Recognition of the antitoxin GhoS by an antibody Fv

A surface that places carboxylates beside nonpolar side chains and exposed glycine backbone poses a problem of desolvation: a partner must cover the greasy parts while compensating polar groups for the water they lose. An antibody Fv faced such a site on GhoS, the endoribonuclease antitoxin of a type V toxin-antitoxin system from Stenotrophomonas. Every complex described here was modeled, and every outcome was a prediction rather than a measurement.

Target sequence: MTKYVTRVVLKRADGDDYEQLHDLMDTQGFSRTVTSTDGKVRQLPDAEYYFSGNFTIDQLLDRAKVAAGGTGLEYAILVTQATALRWVNLKSA

Starting Fv: VH: EVQLLESGGGLVQPGGSLRLSCAASGFTFSKYDMSWVRQAPGKGLEWVSAILSNSLLIYYADSVKGRFTISRDNSKNTLYLQMNSLRDEDTAVYYCAKDIKKYSDYTGGDWGQGTLVTVSS VL: DIQMTQSPSSLSASVGDRVTITCQASQDVNKKLNWYQQRPGKAPKLLIFEASKLHTGVPSRFSGSGSGTDFTFTISSLQPEDIATYYCQQRFMYPYTFGQGTKLEIK

A model of the two together, with the target as the first chain:
């Protein structure tokens, strides 16, 4: 399973726009949470989304573009393939 | 209370057309994605089409692409399905459904009672 | 398209029995899986979303579990009003396909 973290920035957006983005990204299979090896679920920072699956980085970029496009706003997207993730002080999900 | 009321079903000959409507109330219609799901008599559920709250993305099942058109009018709280070139296999009860919003609101997942479309040769 | 296979197609059980229905996806659906109840002559009703989360107002005897491709729906103690056909649906990728359904009857 290949792990990805995706950042999506919306131009001229408010909180309601980002809530819509969360729903659109969820529809495309992205998650606002990560799960540690001990099973604890944490919420990622704003604008960060997790994906784990048998998808290429370009396939994930395409799915993220569909989600961001659904907002009707200008956007920027960065998809990173991760070999490992580490975090501190993330909120419980 | 969420209410979804489908209308416009009826008997039609193959090749004919019908337009379904779904009147929505009890929630902020403009904030929810909407879908059509159908069920042929004695058969299971089949997803047909979906439209985003802002109409910017629209999706169809392969079985209806090119023949059906989903649309919405947020000022009238109404979802539509224009069905053209109808076939015998389109005979079904058609349900209007409000999609769940995971991160904004968990109150979705409501369905109407359906409207029957019968395509008779 | 993601194919959803339910097992069994039908079953009979007695009031008070534990009932289990399974759903298998043709590929990983990232826990984007719903369970619906359709009573005879009625519209479907959402019971479980995201594989394991109870929808508002759904009795606690209903539960869901699973991940990846294999999902389970359980009624811990069957009640007479639970006579229905049950469907799973993946919501990971359009088209949002349903399983073929499981018809549940009371002995």
């Amino acid at each position: 399973m290949t792990k990805y973290v995706t950042r999506v920035v919306l131009k001229r957006a408010d909180g309601d726009d980002y809530e819509q983005l969360h729903d659109l990204m969820d529809t495309q299979g992205f998650s606002r949470t990560v799960t540690s090896t001990d099973g604890k679920v944490r919420q990622l920072p704003d604008a960060e989304y997790y994906f784990s699956g048998n998808f290429t980085i370009d396939q994930l970029l395409d799915r993220a573009k569909v989600a961001a496009g659904g907002t009707g706003l200008e956007y920027a997207i960065l998809v990173t393939q991760a070999t490992a993730l580490r975090w501190v002080n993330l909120k419980s999900a | 209370e969420v209410q979804l009321l489908e209308s416009g079903g009826g008997l039609v000959q193959p090749g004919g057309s019908l337009r379904l409507s779904c009147a929505a109330s009890g929630f902020t219609f403009s904030k929810y994605d909407m879908s059509w799901v159908r069920q042929a008599p004695g058969k299971g559920l089949e997803w047909v089409s979906a439209i985003l709250s802002n109409s910017l993305l629209i999706y169809y099942a392969d079985s209806v692409k090119g023949r059906f058109t989903i649309s919405r009018d947020n000022s009238k709280n109404t979802l539509y399905l224009q069905m053209n070139s109808l076939r015998d296999e389109d005979t079904a009860v058609y349900y209007c459904a409000k999609d769940i919003k995971k991160y904004s609101d968990y109150t979705g997942g409501d369905w109407g009672q359906g409207t029957l479309v019968t395509v008779s040769s | 398209d993601i194919q959803m296979t339910q097992s069994p197609s039908s079953l009979s059980a007695s009031v008070g029995d534990r009932v289990t229905i399974t759903c298998q996806a043709s590929q990983d659906v990232n826990k984007k899986l719903n369970w619906y109840q359709q009573r005879p002559g009625k519209a479907p009703k959402l019971l479980i979303f995201e594989a394991s989360k109870l929808h508002t107002g759904v009795p606690s005897r209903f539960s869901g579990s699973g991940s990846g491709t294999d999902f389970t729906f359980t009624i811990s103690s069957l009640q007479p009003e639970d006579i229905a056909t049950y469907y799973c649906q993946q919501r990971f990728m359009y088209p949002y396909t349903f399983g073929q359904g499981t018809k549940l009857e009371i002995k």

Numbering runs sequentially along each chain, without an antibody scheme, and Fv residues are marked heavy or light. In the starting model, heavy CDR-H2 lay against target Leu24, Val66 and Gly70. CDR-H3 met the helix bearing target Asp23 and Asp26, and the light chain reached from Asp26 to target Phe51, Phe55 and Arg63. This Fv was the first parent sequence, the running best against which variants were compared.

The first variant, heavy L57F/light Y96F, was predicted to bind much more weakly. Heavy Leu57 in CDR-H2 had rested on target Val66 and Gly70, while light Tyr96 in CDR-L3 had only grazed target Thr27. A rigid ring may have fitted the leucine's place poorly, but no reliable complex emerged, and neither swap could be blamed alone.

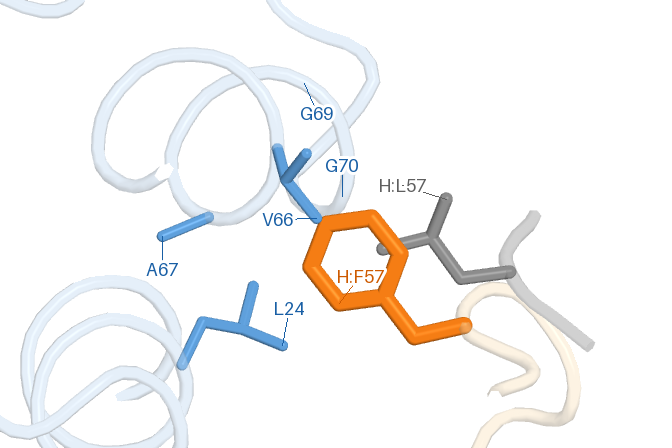
Heavy L57F near target Leu24, Val66 and Gly70, with the old side chain gray, the new one orange and target residues blue. Dashes in these pictures mark polar contacts in a single prediction; the text follows the consensus of the predictions, so the two can differ.

Heavy K102Y, in CDR-H3, was disfavored by the calculation. The lysine had lain against target Asp26 and formed a salt bridge with it. The variant's placement was uncertain, but a neutral phenol could not have supplied that charge pairing, which probably explained the loss.

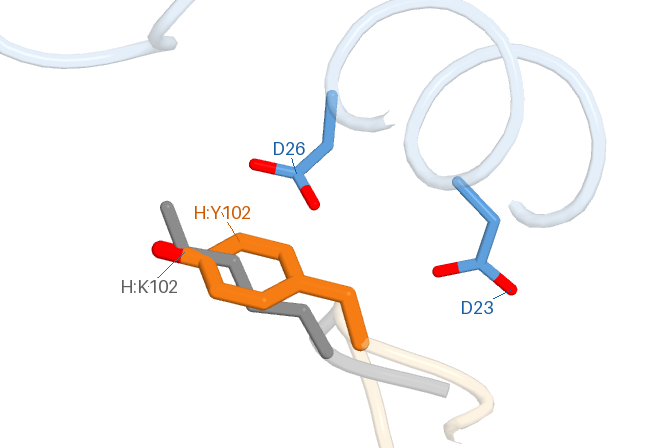
Heavy K102Y beside target Asp23 and Asp26.

Heavy K102S/Y103F also gave a predicted loss. Serine removed the same positive charge, and phenylalanine took the hydroxyl from a ring that had contacted target His22, Asp26 and Arg32. The missing lysine was a plausible common cause, although the second swap was not isolated and the new contacts could not be trusted.

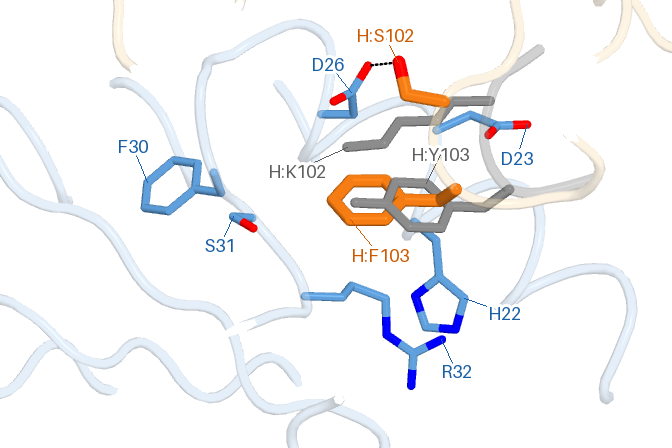
Heavy K102S/Y103F with target His22, Asp23, Asp26 and Arg32.

With heavy L52G, the Fv was far less likely to bind, by the model. This CDR-H2 leucine had spanned target Leu24 and Gly70. A glycine in a helix leaves a shallow space that a partner's side chain can fill, so removing the leucine presumably left that nonpolar patch uncovered. No convincing arrangement was found.

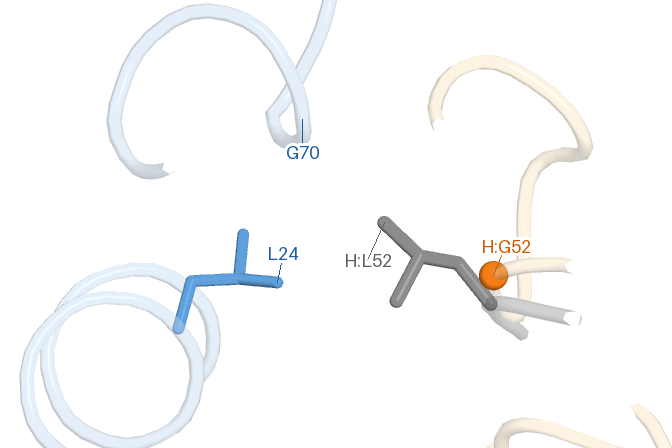
Heavy L52G opposite target Leu24 and Gly70.

Light N30V, in CDR-L1, was predicted to bind more tightly. Asparagine had made a hydrogen bond to the backbone of target Gly29, whereas valine settled against target Phe51 and Phe55. Covering aromatic surface was apparently worth more than a hydrogen bond that water could also provide. This variant became the parent sequence.

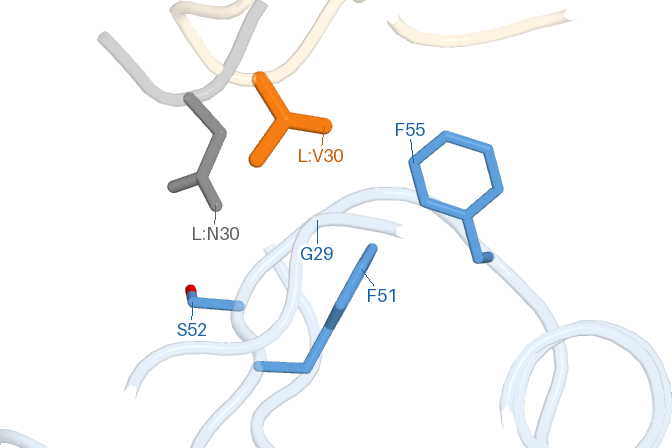
Light N30V among target Gly29, Phe51 and Phe55.

The calculation strongly disfavored heavy N54S combined with light R91E/F92M. Heavy Asn54 had bonded to the backbone of target Gly70, and light Arg91 had brushed target Thr27. Light Phe92 had contacted target Gly29, Phe51, Phe55 and Arg63. Shortening a hydrogen-bonding side chain, reversing a charge and removing a ring all at once left no dependable structure and no single culprit.

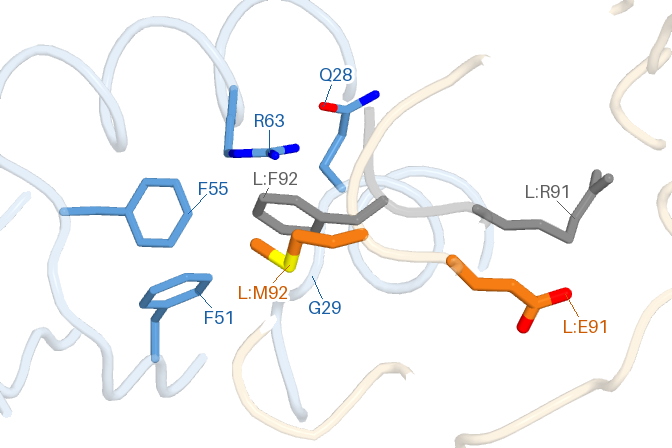
Light R91E/F92M near target Gly29, Phe51, Phe55 and Arg63.

Heavy N54K alone brought a large predicted loss. The asparagine's compact amide had suited the hydrogen bond from CDR-H2 to target Gly70. Lysine can also donate hydrogen bonds, but it was probably too long or too costly to desolvate there. The model could not position this variant with confidence.

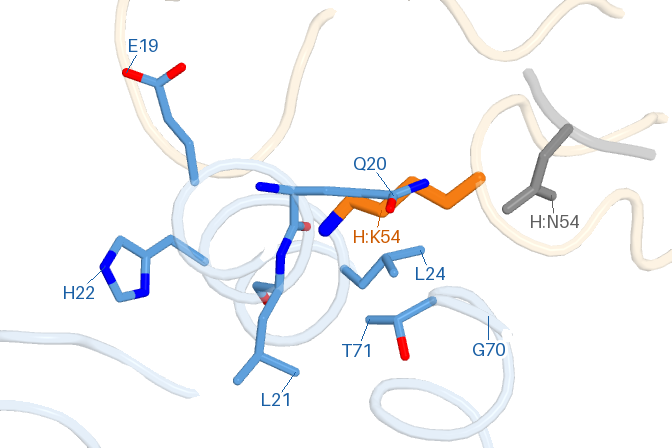
Heavy N54K laid onto the parent's pose, near target Gln20, Leu24, Gly70 and Thr71.

Heavy D33F/light M93Y was predicted to bind much worse. Heavy Asp33 in CDR-H1 had held no steady contact, and light Met93 in CDR-L3 had scarcely reached target Arg63. Those sparse contacts did not explain the result, and there was no credible complex to show where the two rings went.

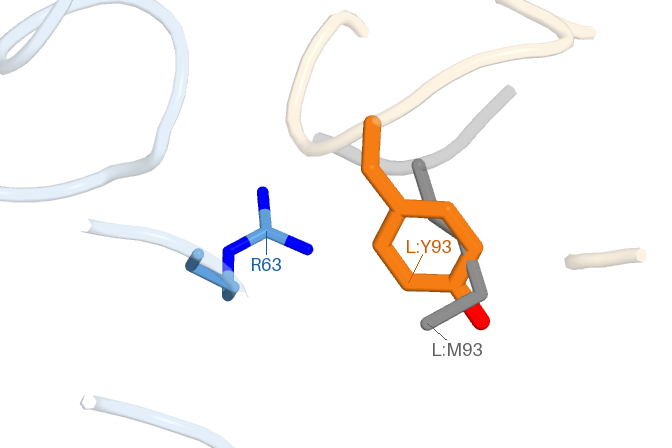
Light M93Y laid onto the parent's pose, beside target Arg63.

Taken by itself, heavy D33F was disfavored by the calculation, though less severely. The new ring lay against target Asp23, Leu24 and Thr27, but the Fv shifted. Heavy Leu56, heavy Ile100 and light Met93 gained contacts, while heavy Leu57 left target Gly70 and heavy Lys101 lost its salt bridge to target Asp23. The added packing seemingly did not repay what it displaced.

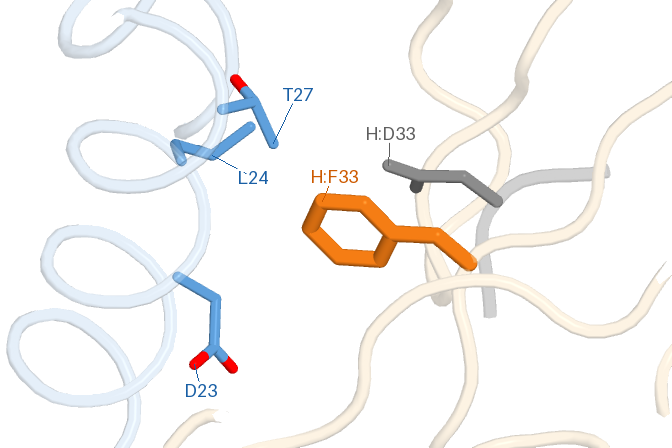
Heavy D33F with target Asp23, Leu24 and Thr27.

Heavy S53G/light F92L produced a predicted gain and was carried forward. Heavy Ser53 had just skimmed target Gln20, and glycine made no lasting contact. Light Leu92 kept the packing against target Phe55 and Arg63 and the backbone hydrogen bond to Arg63, but gave up Gly29 and Phe51. The contacts offered no clear reason for the gain. Glycine may have relaxed CDR-H2, or leucine may have fitted more easily alongside light Val30.

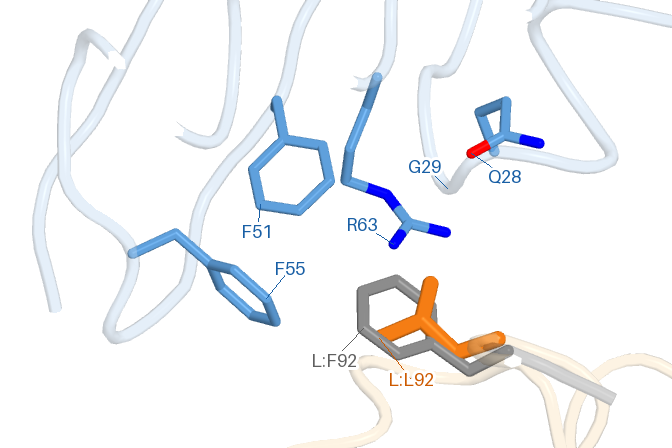
Light F92L near target Gly29, Phe51, Phe55 and Arg63.

On this new parent sequence, light Y96R was far less likely to bind, by the model. The tyrosine had made only glancing contact with target Thr27, too little to account for the loss, and the variant had no well-defined placement. This position often lies where the heavy and light domains meet, so the effect may have been indirect.

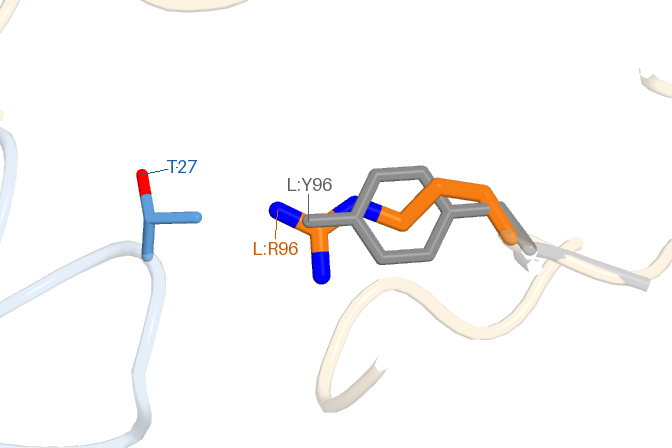
Light Y96R laid onto the parent's pose, beside target Thr27.

Heavy D33F/light Y96R was predicted to bind more weakly than the parent sequence. Heavy Phe33 grazed target Leu24, and light Arg96 had no steady partner on the target. Heavy Leu57 and Ile100 gained packing against target Val66 and Thr27, respectively. However, heavy Lys102 lost its salt bridge and heavy Tyr103 its packing against target Asp23 and Asp26, which suggested a looser hold on the acidic helix. The loss was nevertheless milder than with the arginine alone.

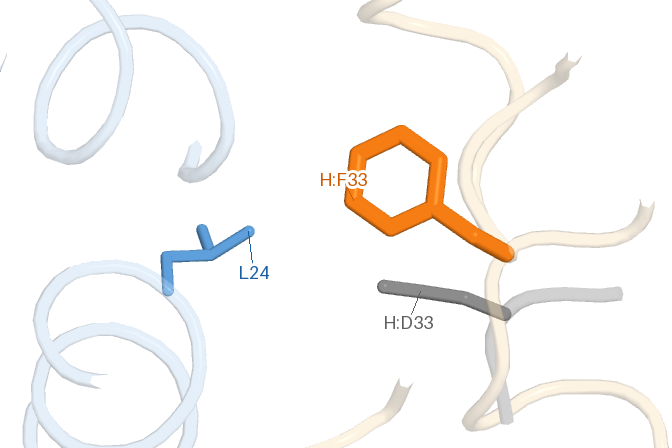
Heavy D33F beside target Leu24.

Heavy D33F together with light M93Y/Y96R was favored by the calculation, and all three swaps entered the parent sequence. Light Tyr93 packed against target Phe55, which methionine had only brushed, while heavy Phe33 and light Arg96 stayed at the fringes of target Leu24 and Thr27. Heavy Leu57 gained contact with target Val66, although heavy Lys102 lost a backbone hydrogen bond to target Asp23 and heavy Tyr103 no longer rested on that residue.

Only light M93Y separated this variant from the preceding one, so the tyrosine made the difference here, plausibly through its aromatic contact. Yet on an earlier parent, adding it to heavy D33F had deepened the predicted loss. Its value appeared to depend on the other changes present, perhaps light Arg96 or the smaller neighbor, light Leu92.

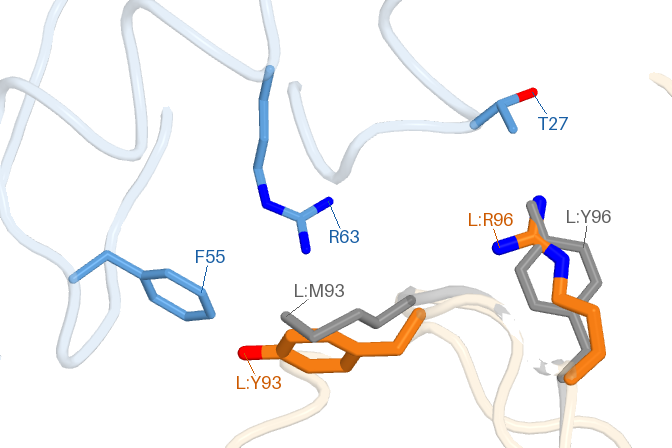
Light M93Y/Y96R with target Thr27, Phe55 and Arg63.

Light E50Q, in CDR-L2, was predicted to bind worse. The glutamate had sat close to the like charge of target Asp26, and glutamine removed that apparent repulsion without making a steady contact. Light Lys32, however, lost its packing against target Gly29. The glutamate may have helped to orient that lysine.

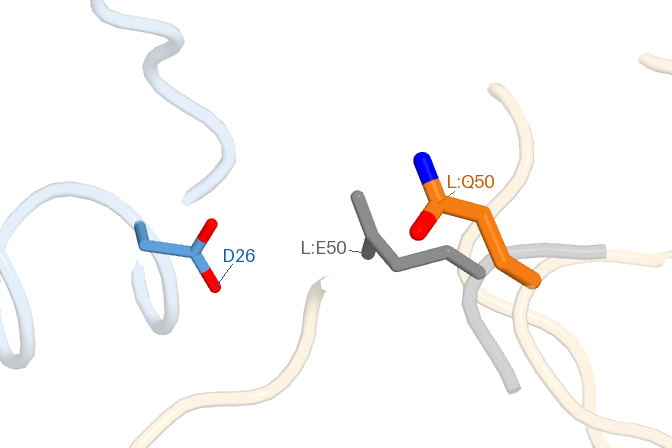
Light E50Q near target Asp26.

A large predicted loss followed light D28R. In the parent, this CDR-L1 aspartate had formed a hydrogen bond to the backbone of target Asn54 and leaned on target Phe55. A carboxylate can accept a bond from a backbone amide, whereas arginine's longer, cationic side chain cannot. That was a likely cause, though the variant's geometry remained unresolved.

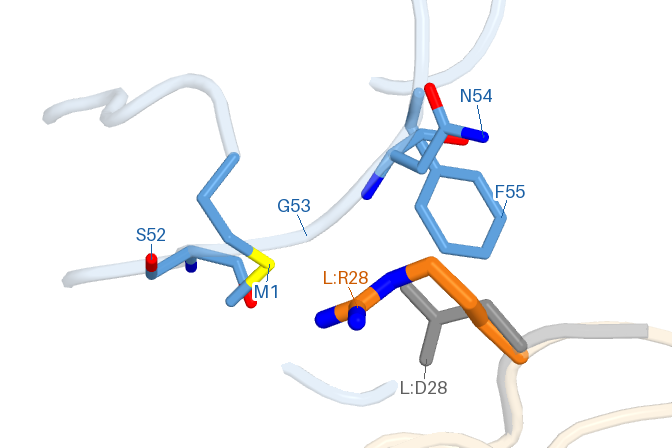
Light D28R laid onto the parent's pose, near target Gly53, Asn54 and Phe55.

Light D28S/K32N/L92E was strongly disfavored by the calculation. Besides altering light Asp28, it removed light Lys32, which had engaged target Asp26 through both a salt bridge and a hydrogen bond to its backbone. It also put a carboxylate where light Leu92 had covered target Phe55 and Arg63. Any of these swaps could have been costly, and no reliable structure showed whether the glutamate paired with the arginine.

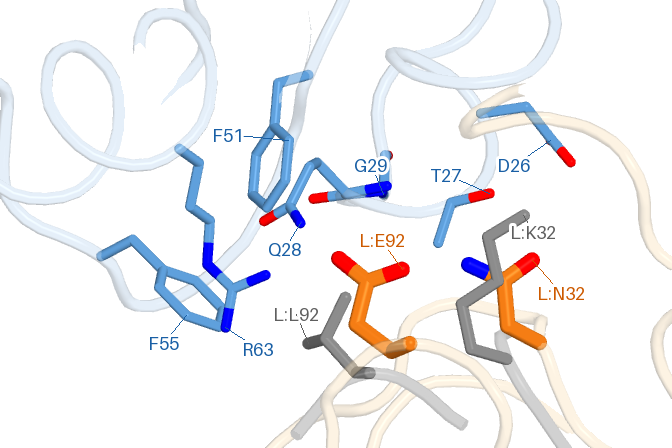
Light K32N/L92E laid onto the parent's pose, with target Asp26, Gly29, Phe55 and Arg63.

Heavy S104E left predicted binding essentially unchanged, and the parent sequence was kept. This CDR-H3 serine had bonded to target Asp23 in the starting Fv but no longer made a steady contact, and neither did glutamate. The added charge probably stayed in solvent. Light Lys32 again lost contact with target Gly29, so that change alone was unlikely to explain the result for light E50Q.

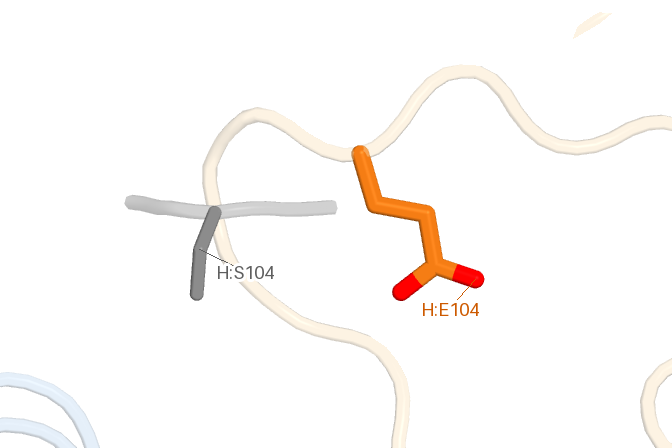
Heavy S104E, with the parent laid onto the variant's pose and no target residue close enough to be drawn.

The best design overall carried heavy D33F/S53G and light N30V/F92L/M93Y/Y96R. It was predicted to bind far better than the starting Fv, and its interface was modeled with confidence.

Final Fv: VH: EVQLLESGGGLVQPGGSLRLSCAASGFTFSKYFMSWVRQAPGKGLEWVSAILGNSLLIYYADSVKGRFTISRDNSKNTLYLQMNSLRDEDTAVYYCAKDIKKYSDYTGGDWGQGTLVTVSS VL: DIQMTQSPSSLSASVGDRVTITCQASQDVVKKLNWYQQRPGKAPKLLIFEASKLHTGVPSRFSGSGSGTDFTFTISSLQPEDIATYYCQQRLYYPRTFGQGTKLEIK

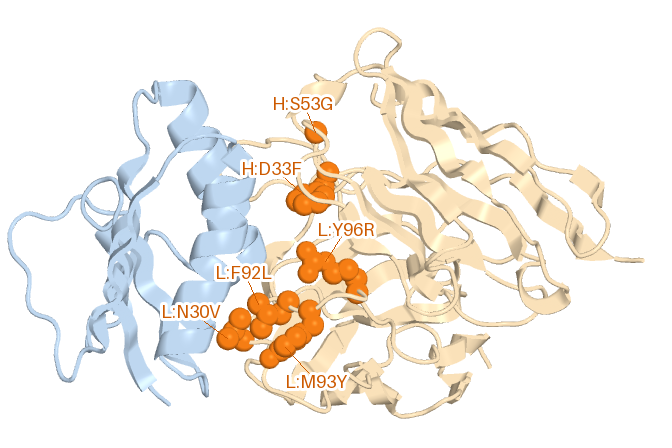
The final complex, with the target pale blue, the Fv pale orange and side chains that differ from the start as orange spheres.

For this target, the predictions favored nonpolar cover on two patches: leucines at heavy 52 and 57 over target Leu24, Val66 and Gly70, and light Val30, Leu92 and, in a suitable background, Tyr93 around target Phe51 and Phe55. Beside these patches they favored short polar side chains that bonded to target backbone, heavy Asn54 at Gly70 and light Asp28 at the target's own Asn54. The acidic helix called for lysines, with heavy Lys101 at target Asp23 and light Lys32 at target Asp26. Heavy Lys102 was also preferred to its tested replacements, although its salt bridge did not persist.

The predictions argued against stripping the side chain from heavy 52, putting long cations at heavy 54 or light 28, and neutralizing light Glu50 merely because it lay near another acid. Heavy Phe33, light Tyr93 and light Arg96 were favored as a set, while every partial combination tried was disfavored.